# Side chains at the interface of a nanobody and a DUF2642 protein

The starting design is a 118-residue nanobody modelled against the strands of a DUF2642 domain-containing protein from Bacillales, with all three CDRs and part of the framework in contact.

Target sequence: MQNQAPQMITIIDPYVYQTLQTVIGKDLVIQTTRDTVRGNLTDVKPDHIVLKANGDSVFFIRIQQIVSIMPDND

Starting nanobody sequence: EVQLLESGGGEVQPGGSLRLSCAASGFTLSDYSMHWYRQAPGKQREWVSTITDSGDIYYAESVKGRFTISRDNAKNTLYLQMSSLRAEDTAVYYCARQEDDIGPDFVWGQGTLVTVKP

Structure prediction before any mutation:
Amino acid sequence: MQNQAPQMITIIDPYVYQTLQTVIGKDLVIQTTRDTVRGNLTDVKPDHIVLKANGDSVFFIRIQQIVSIMPDND
Amino acid sequence: EVQLLESGGGEVQPGGSLRLSCAASGFTLSDYSMHWYRQAPGKQREWVSTITDSGDIYYAESVKGRFTISRDNAKNTLYLQMSSLRAEDTAVYYCARQEDDIGPDFVWGQGTLVTVKP
């Protein structure tokens, strides 16, 4: 039996995931629910991203914690 | 009480192998992203490897192909298998638990020293 009712599945998550895939390798400013993180986007998975910051810091950020994504244009 | 206890460090010749262990207590290891970091004398702490709670595995470029991260959920223990060791791998190795979904807060172990004799 096919699911008939729309669910509030995280529609933004699939769109956010697709958008993030287009900017792999770019320098970004990521606003999260707690902090702003700046770095290079090195990987995107359905549940998290990998952001490499200066000084050999690597951040593993859950996509659901991302509030906004901005290019790092200075 | 949350604790991380590293072991398995020691002296080894270049080209040798070691397996580091990180015994976790006070939490279920597979519920968290877990990391290995290392700190060489006079340098800043450097990321080595990660296994996420979902099971994705990542390595720093300097260790790819030589180090393998793994976990044993029945023993609640994180591992780092190191092979083809080089002098530049000499460091204190730390395991770390990621405290939140963003990653700036970690619980750290005490560290275990790995010395690769030149």

Residues are numbered sequentially along each chain, not by an antibody scheme. The binder's H35, W47, T50 and Y58 gather around target F60, which lies on a strand. CDR2 also meets target H48 and the charged residues near it, while CDR3 reaches target R34 in a loop, R62 on a strand and Q65 in a helix.

All structures and effects on binding here are computed, not measured. Each mutant is made from the best design so far, called the incumbent, and compared with it.

## The CDR3 loop

Problem 1. Binder D101 rests against target R62 and Q65. It forms a salt bridge and a backbone-to-backbone hydrogen bond with R62, and also hydrogen-bonds to Q65. What does D101G do?

Solution. Predicted binding is improved, and the mutant becomes the incumbent. G101 only grazes target R34 and Q65, but binder Y58 gains a hydrogen bond to target D43, and binder I102 now lies against target D35 and V37. Glycine's flexibility may let the nanobody settle in a way that outweighs the lost contacts.

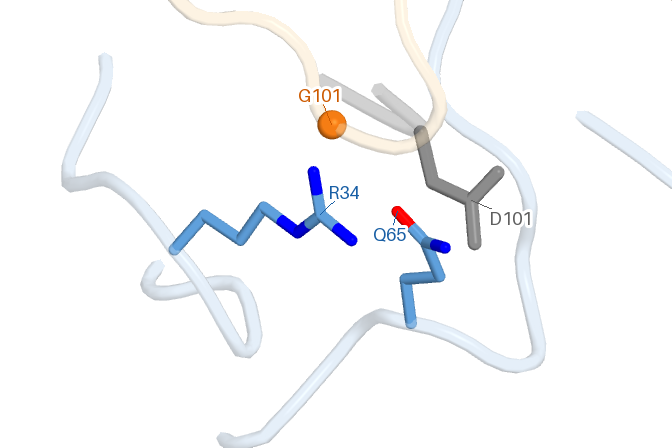
D101G near target R34 and Q65, with the old binder laid onto the new pose, the old side chain in gray, the new residue in orange and target residues in blue. Here and below, any dashes link polar atoms that lie close in one sampled model; some don't hold up in repeat predictions, and the text doesn't count them.

Problem 2. Binder E99 makes no lasting contact with the target. How does E99D, which shortens the side chain and keeps its charge, compare?

Solution. It ranks higher and is carried forward. D99 has no steady partner on the target either, so the contacts do not explain the gain.

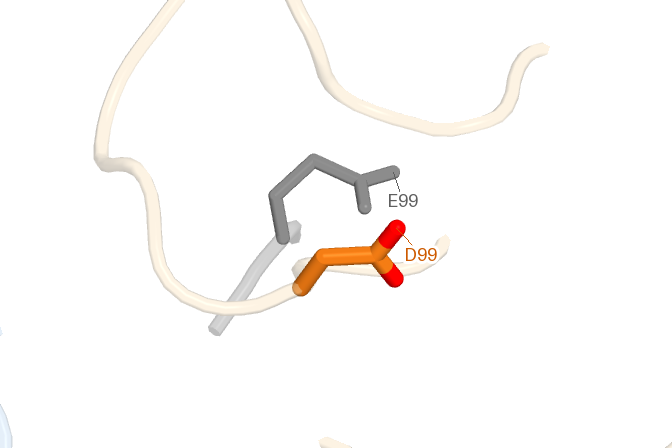
E99D, with no target residue close enough to draw.

## CDR1 and CDR2 around target H48 and F60

Problem 3. In the binder's CDR1, S33 has no consistent contact with the target. What follows when S33F puts an aromatic ring there?

Solution. The mutation is expected to enhance affinity, and it joins D101G and E99D in the incumbent. F33 packs against target H48, F60 and R62. The ring probably fills space that serine cannot reach, and both aromatic rings and the flat end of an arginine make good partners for it.

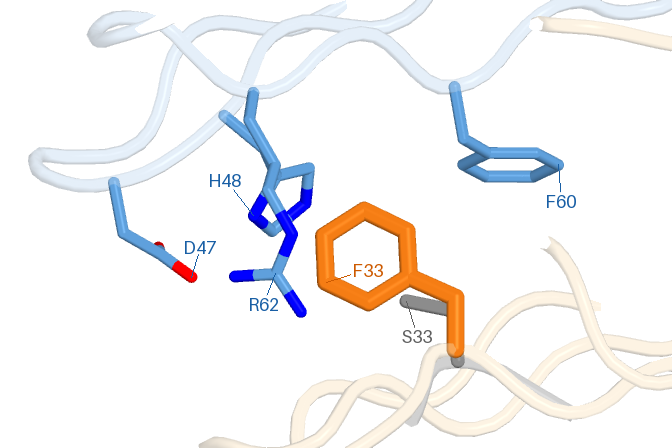
S33F beside target D47, H48, F60 and R62.

Problem 4. Binder Y58, in CDR2, lies across target D43, H48, V50 and F60 and hydrogen-bonds to D43 and H48. How does Y58K fare?

Solution. Computed binding goes down sharply, so Y58 stays. K58 forms a salt bridge with target D43 and still touches F60, but loses H48 and V50 and sits near the like charge of target K45. Binder D56 also loses its packing against K45. The salt bridge appears to be poor compensation for a broad ring with a hydrogen-bonding tip.

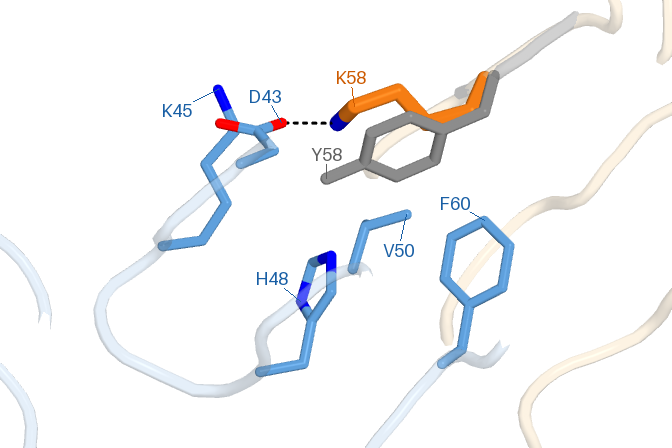
Y58K among target D43, K45, H48, V50 and F60.

Problem 5. Y58I replaces the same tyrosine, with its packing and its hydrogen bonds to target D43 and H48, by a branched hydrophobic residue. Where does this mutant rank?

Solution. It ranks far lower and is discarded. The prediction cannot place this nanobody reliably, so there are no new contacts to interpret. Hydrophobicity alone seems insufficient here, since isoleucine lacks tyrosine's reach, flat face and hydroxyl.

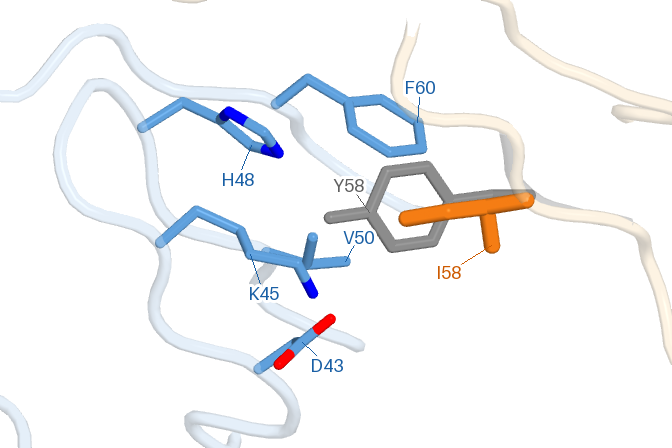
Y58I laid onto the earlier design's pose, with target D43, K45, H48, V50 and F60.

Problem 6. Binder F33 sits against target H48, F60 and R62. What is the effect of F33P?

Solution. The mutant comes out far behind in the prediction, and F33 is retained. P33 makes only a glancing contact with target R62. Lost aromatic packing is the likely cause, and proline's backbone constraint may add to the cost.

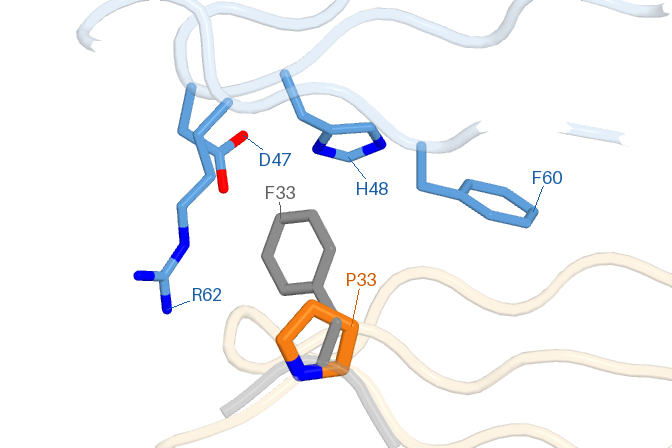
F33P with target D47, H48, F60 and R62.

## CDR3 and CDR1 beside the target's arginines

Problem 7. Binder D100, in CDR3, leans on target R34 and makes a backbone hydrogen bond to target Q65. What happens with the longer acid of D100E?

Solution. Predicted binding is essentially unchanged, and the incumbent stands. E100 keeps these contacts and adds a salt bridge with R34. That pairing may gain little because both charges give up favorable contact with water to form it.

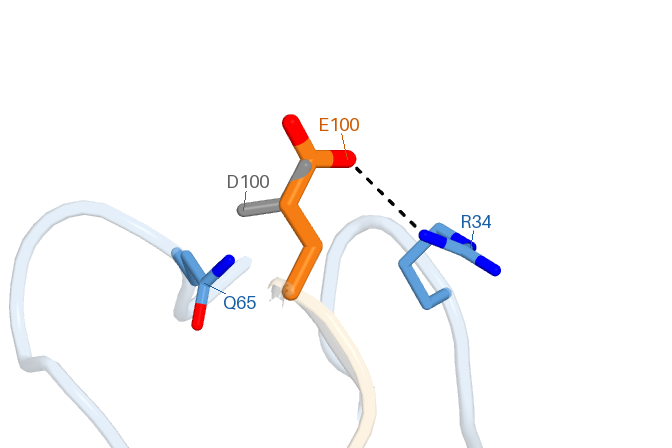
D100E next to target R34 and Q65.

Problem 8. F33Y adds a hydroxyl to the binder ring that meets target H48, F60 and R62. How does the prediction respond?

Solution. The mutant ranks about level with the incumbent, which keeps F33. Y33 packs against the same target residues, suggesting that the ring does the work and the hydroxyl is simply tolerated.

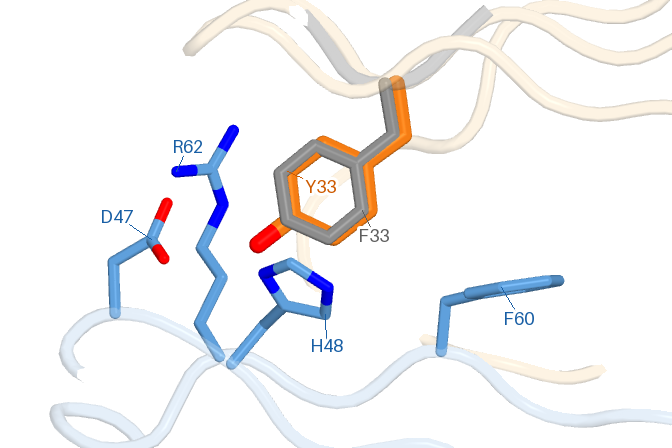
F33Y alongside target D47, H48, F60 and R62.

Problem 9. Binder D31, in CDR1, uses its backbone to hydrogen-bond to target R62. What comes of D31E?

Solution. Computed binding holds about steady, and the mutation is not kept. E31 only brushes R62, so the backbone hydrogen bond seems to contribute little.

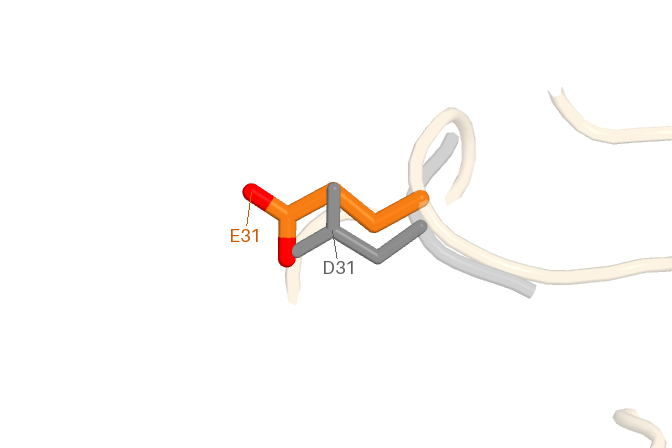
D31E, with no target residue near enough to be shown.

## CDR3 and CDR1 along the strand bearing target F60 and R62

Problem 10. Binder Q98, early in CDR3, hydrogen-bonds to the backbone of target F60. How does Q98V compare with the incumbent?

Solution. It is expected to reduce affinity greatly, and Q98 remains. V98 has no stable target contact, and the hydrogen bonds from binder Y58 to target D43 and from binder D100 to target Q65 also disappear. Valine's side chain cannot hydrogen-bond, and the wider losses suggest that glutamine helps hold the nanobody in position.

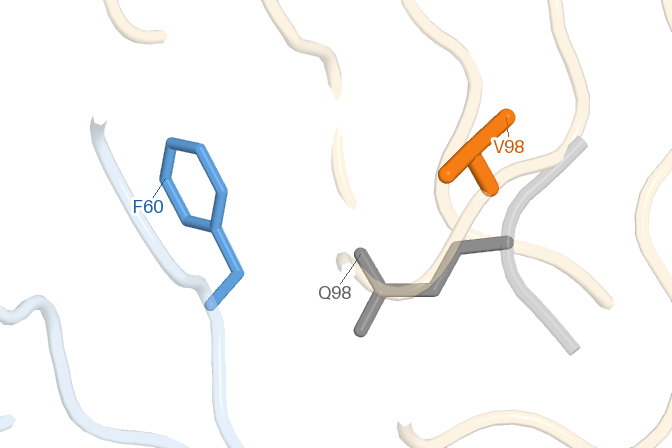
Q98V near target F60.

Problem 11. Q98H exchanges the amide that bonds to the backbone of target F60 for a polar ring. What is the result?

Solution. Predicted binding is much reduced, leaving the incumbent in place. H98 finds no steady partner. Binder D100 loses its backbone bond to target Q65, and binder I102 comes away from target D35 and V37. Histidine can form hydrogen bonds, but probably cannot present a donor or acceptor at the distance and angle this backbone requires.

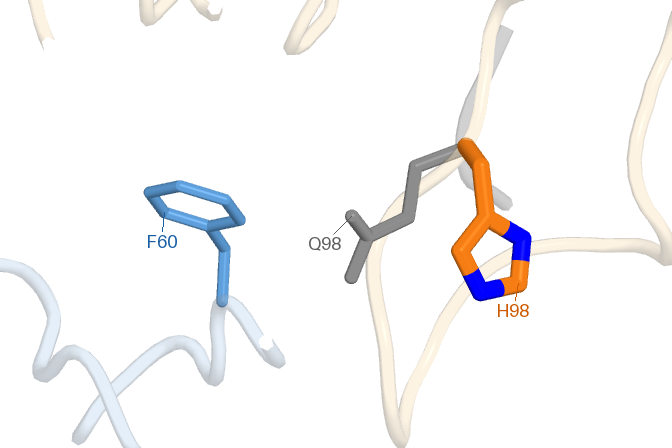
Q98H near target F60.

Problem 12. Binder D31 contacts target R62 through a backbone hydrogen bond. What does D31P do by removing the charge and restricting the backbone?

Solution. The prediction is about even, so D31 stays. P31 preserves the bond to R62, presumably through its carbonyl oxygen, as proline has no backbone NH. The acidic side chain appears dispensable.

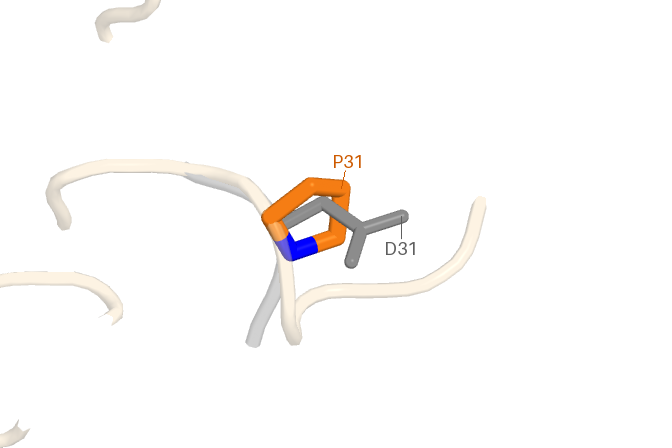
D31P, with no target residue within drawing range.

Problem 13. Q98N keeps the amide with which the binder reaches the backbone of target F60, on a side chain one carbon shorter. Where does it rank?

Solution. It ranks lower and is set aside, though the drop is smaller than with valine or histidine. N98 makes no lasting target contact, while binder Y58 picks up a hydrogen bond to target K45. Together, the mutants at 98 suggest that both the amide and its reach matter.

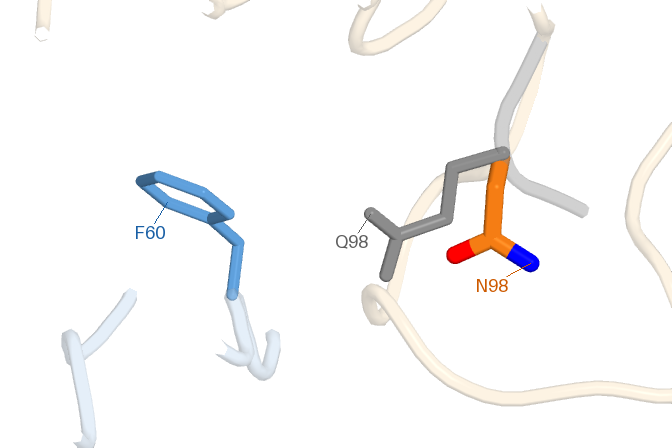
Q98N near target F60.

## The loops facing target D47, R62 and R34

Problem 14. Binder D53, in CDR2, forms a salt bridge with target R62 while lying near the like charge of target D47. How does D53W fare?

Solution. Computed binding goes down, and D53 is retained. W53 hydrogen-bonds to D47, but the salt bridge is gone. Binder F33 also stops packing against R62, and binder S54 loses its hydrogen bond to D47. Aspartate may help position R62 for F33, or tryptophan's bulk may disturb its neighbors.

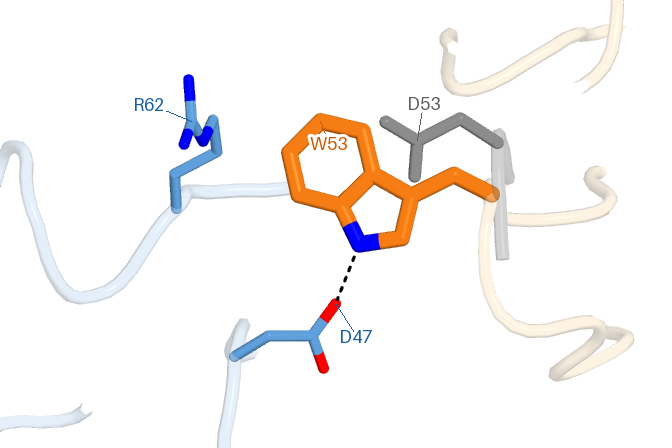
D53W with target D47 and R62.

Problem 15. D31T puts a small, neutral, branched residue where the binder's backbone bonds to target R62. What is expected?

Solution. Expected affinity is about the same, and the incumbent stands. T31 has only slight contact with R62. With glutamate, proline and threonine all tolerated, neither the side chain nor the backbone bond looks important.

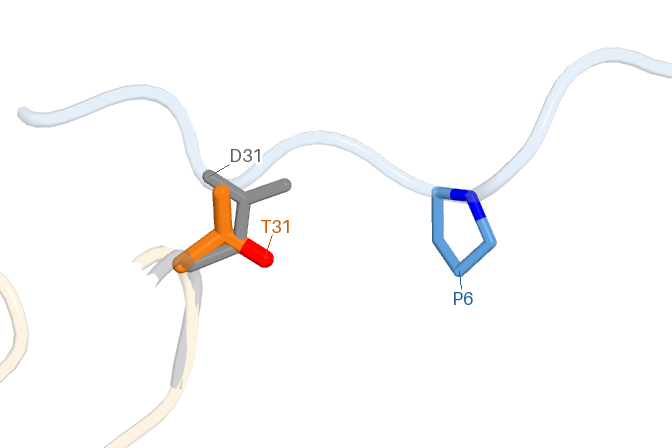
D31T with target P6, the old binder laid onto the new pose.

Problem 16. F33E places an acid where the binder's ring contacts target H48, F60 and R62. How does this mutant come out?

Solution. It falls far behind in the prediction and is dropped. No dependable pose emerges, so its contacts cannot be read. Glutamate could in principle pair with R62, but the series at 33 suggests that this patch favors a broad aromatic surface.

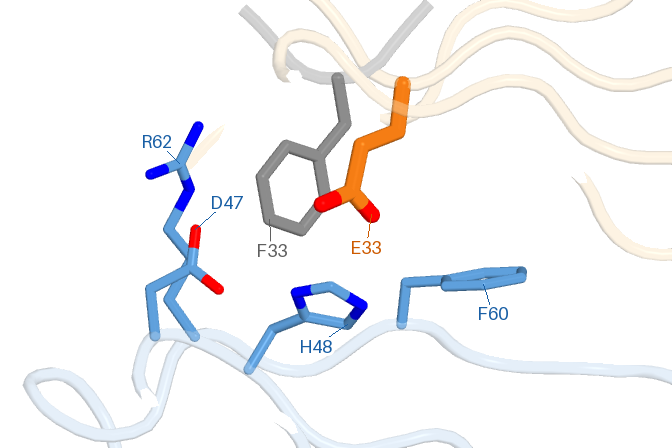
F33E with target D47, H48, F60 and R62.

Problem 17. Binder D100 rests on target R34 and bonds through its backbone to target Q65. What happens when D100N removes its charge?

Solution. Predicted binding is effectively unchanged, and D100 is kept. N100 preserves the packing and the backbone bond. Since aspartate, glutamate and asparagine rank alike, charge here probably matters little despite the nearby arginine.

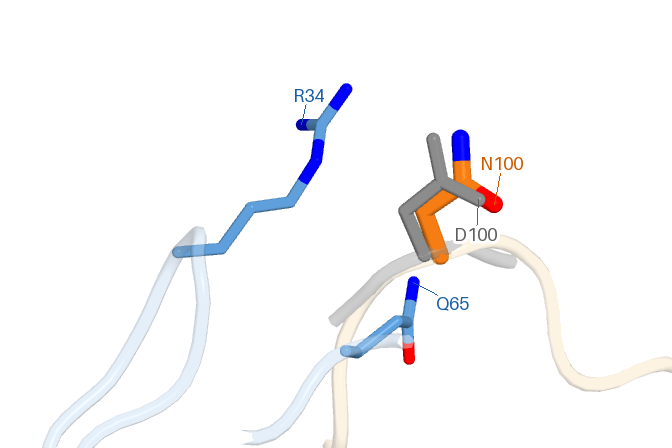
D100N next to target R34 and Q65.

## The whole interface

The best design carries D101G, E99D and S33F. It ranks far higher than the start, and its interface is predicted with confidence.

Final nanobody sequence: EVQLLESGGGEVQPGGSLRLSCAASGFTLSDYFMHWYRQAPGKQREWVSTITDSGDIYYAESVKGRFTISRDNAKNTLYLQMSSLRAEDTAVYYCARQDDGIGPDFVWGQGTLVTVKP

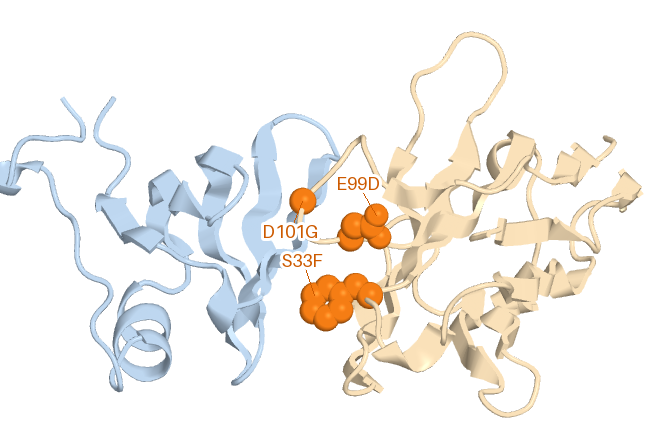
The final complex, with the target in pale blue, the binder in pale orange and the side chains that differ from the start as orange spheres.

The predictions favor a binder that covers target H48 and F60 with aromatic rings: phenylalanine or tyrosine at binder position 33, and tyrosine at 58, which also hydrogen-bonds to target D43 and H48. Binder H35, W47 and T50 complete the packing around F60, though no mutant tests them.

Among the binder's polar residues, the predictions favor glutamine at 98 to reach the backbone of target F60, and aspartate over tryptophan at 53, where it pairs with target R62. In CDR3 they also prefer glycine at 101 and aspartate at 99 to the starting residues, although these make little or no direct contact. Binder positions 31 and 100 accept every replacement tried.

The changes to avoid, by these predictions, are removing the aromatic rings at binder positions 33 and 58, shortening or replacing the amide side chain at 98, and trading the salt bridge at 53 for bulk. Where a ring already covers this target's surface, a charged replacement is predicted to bind far less well, even with an opposite charge close by.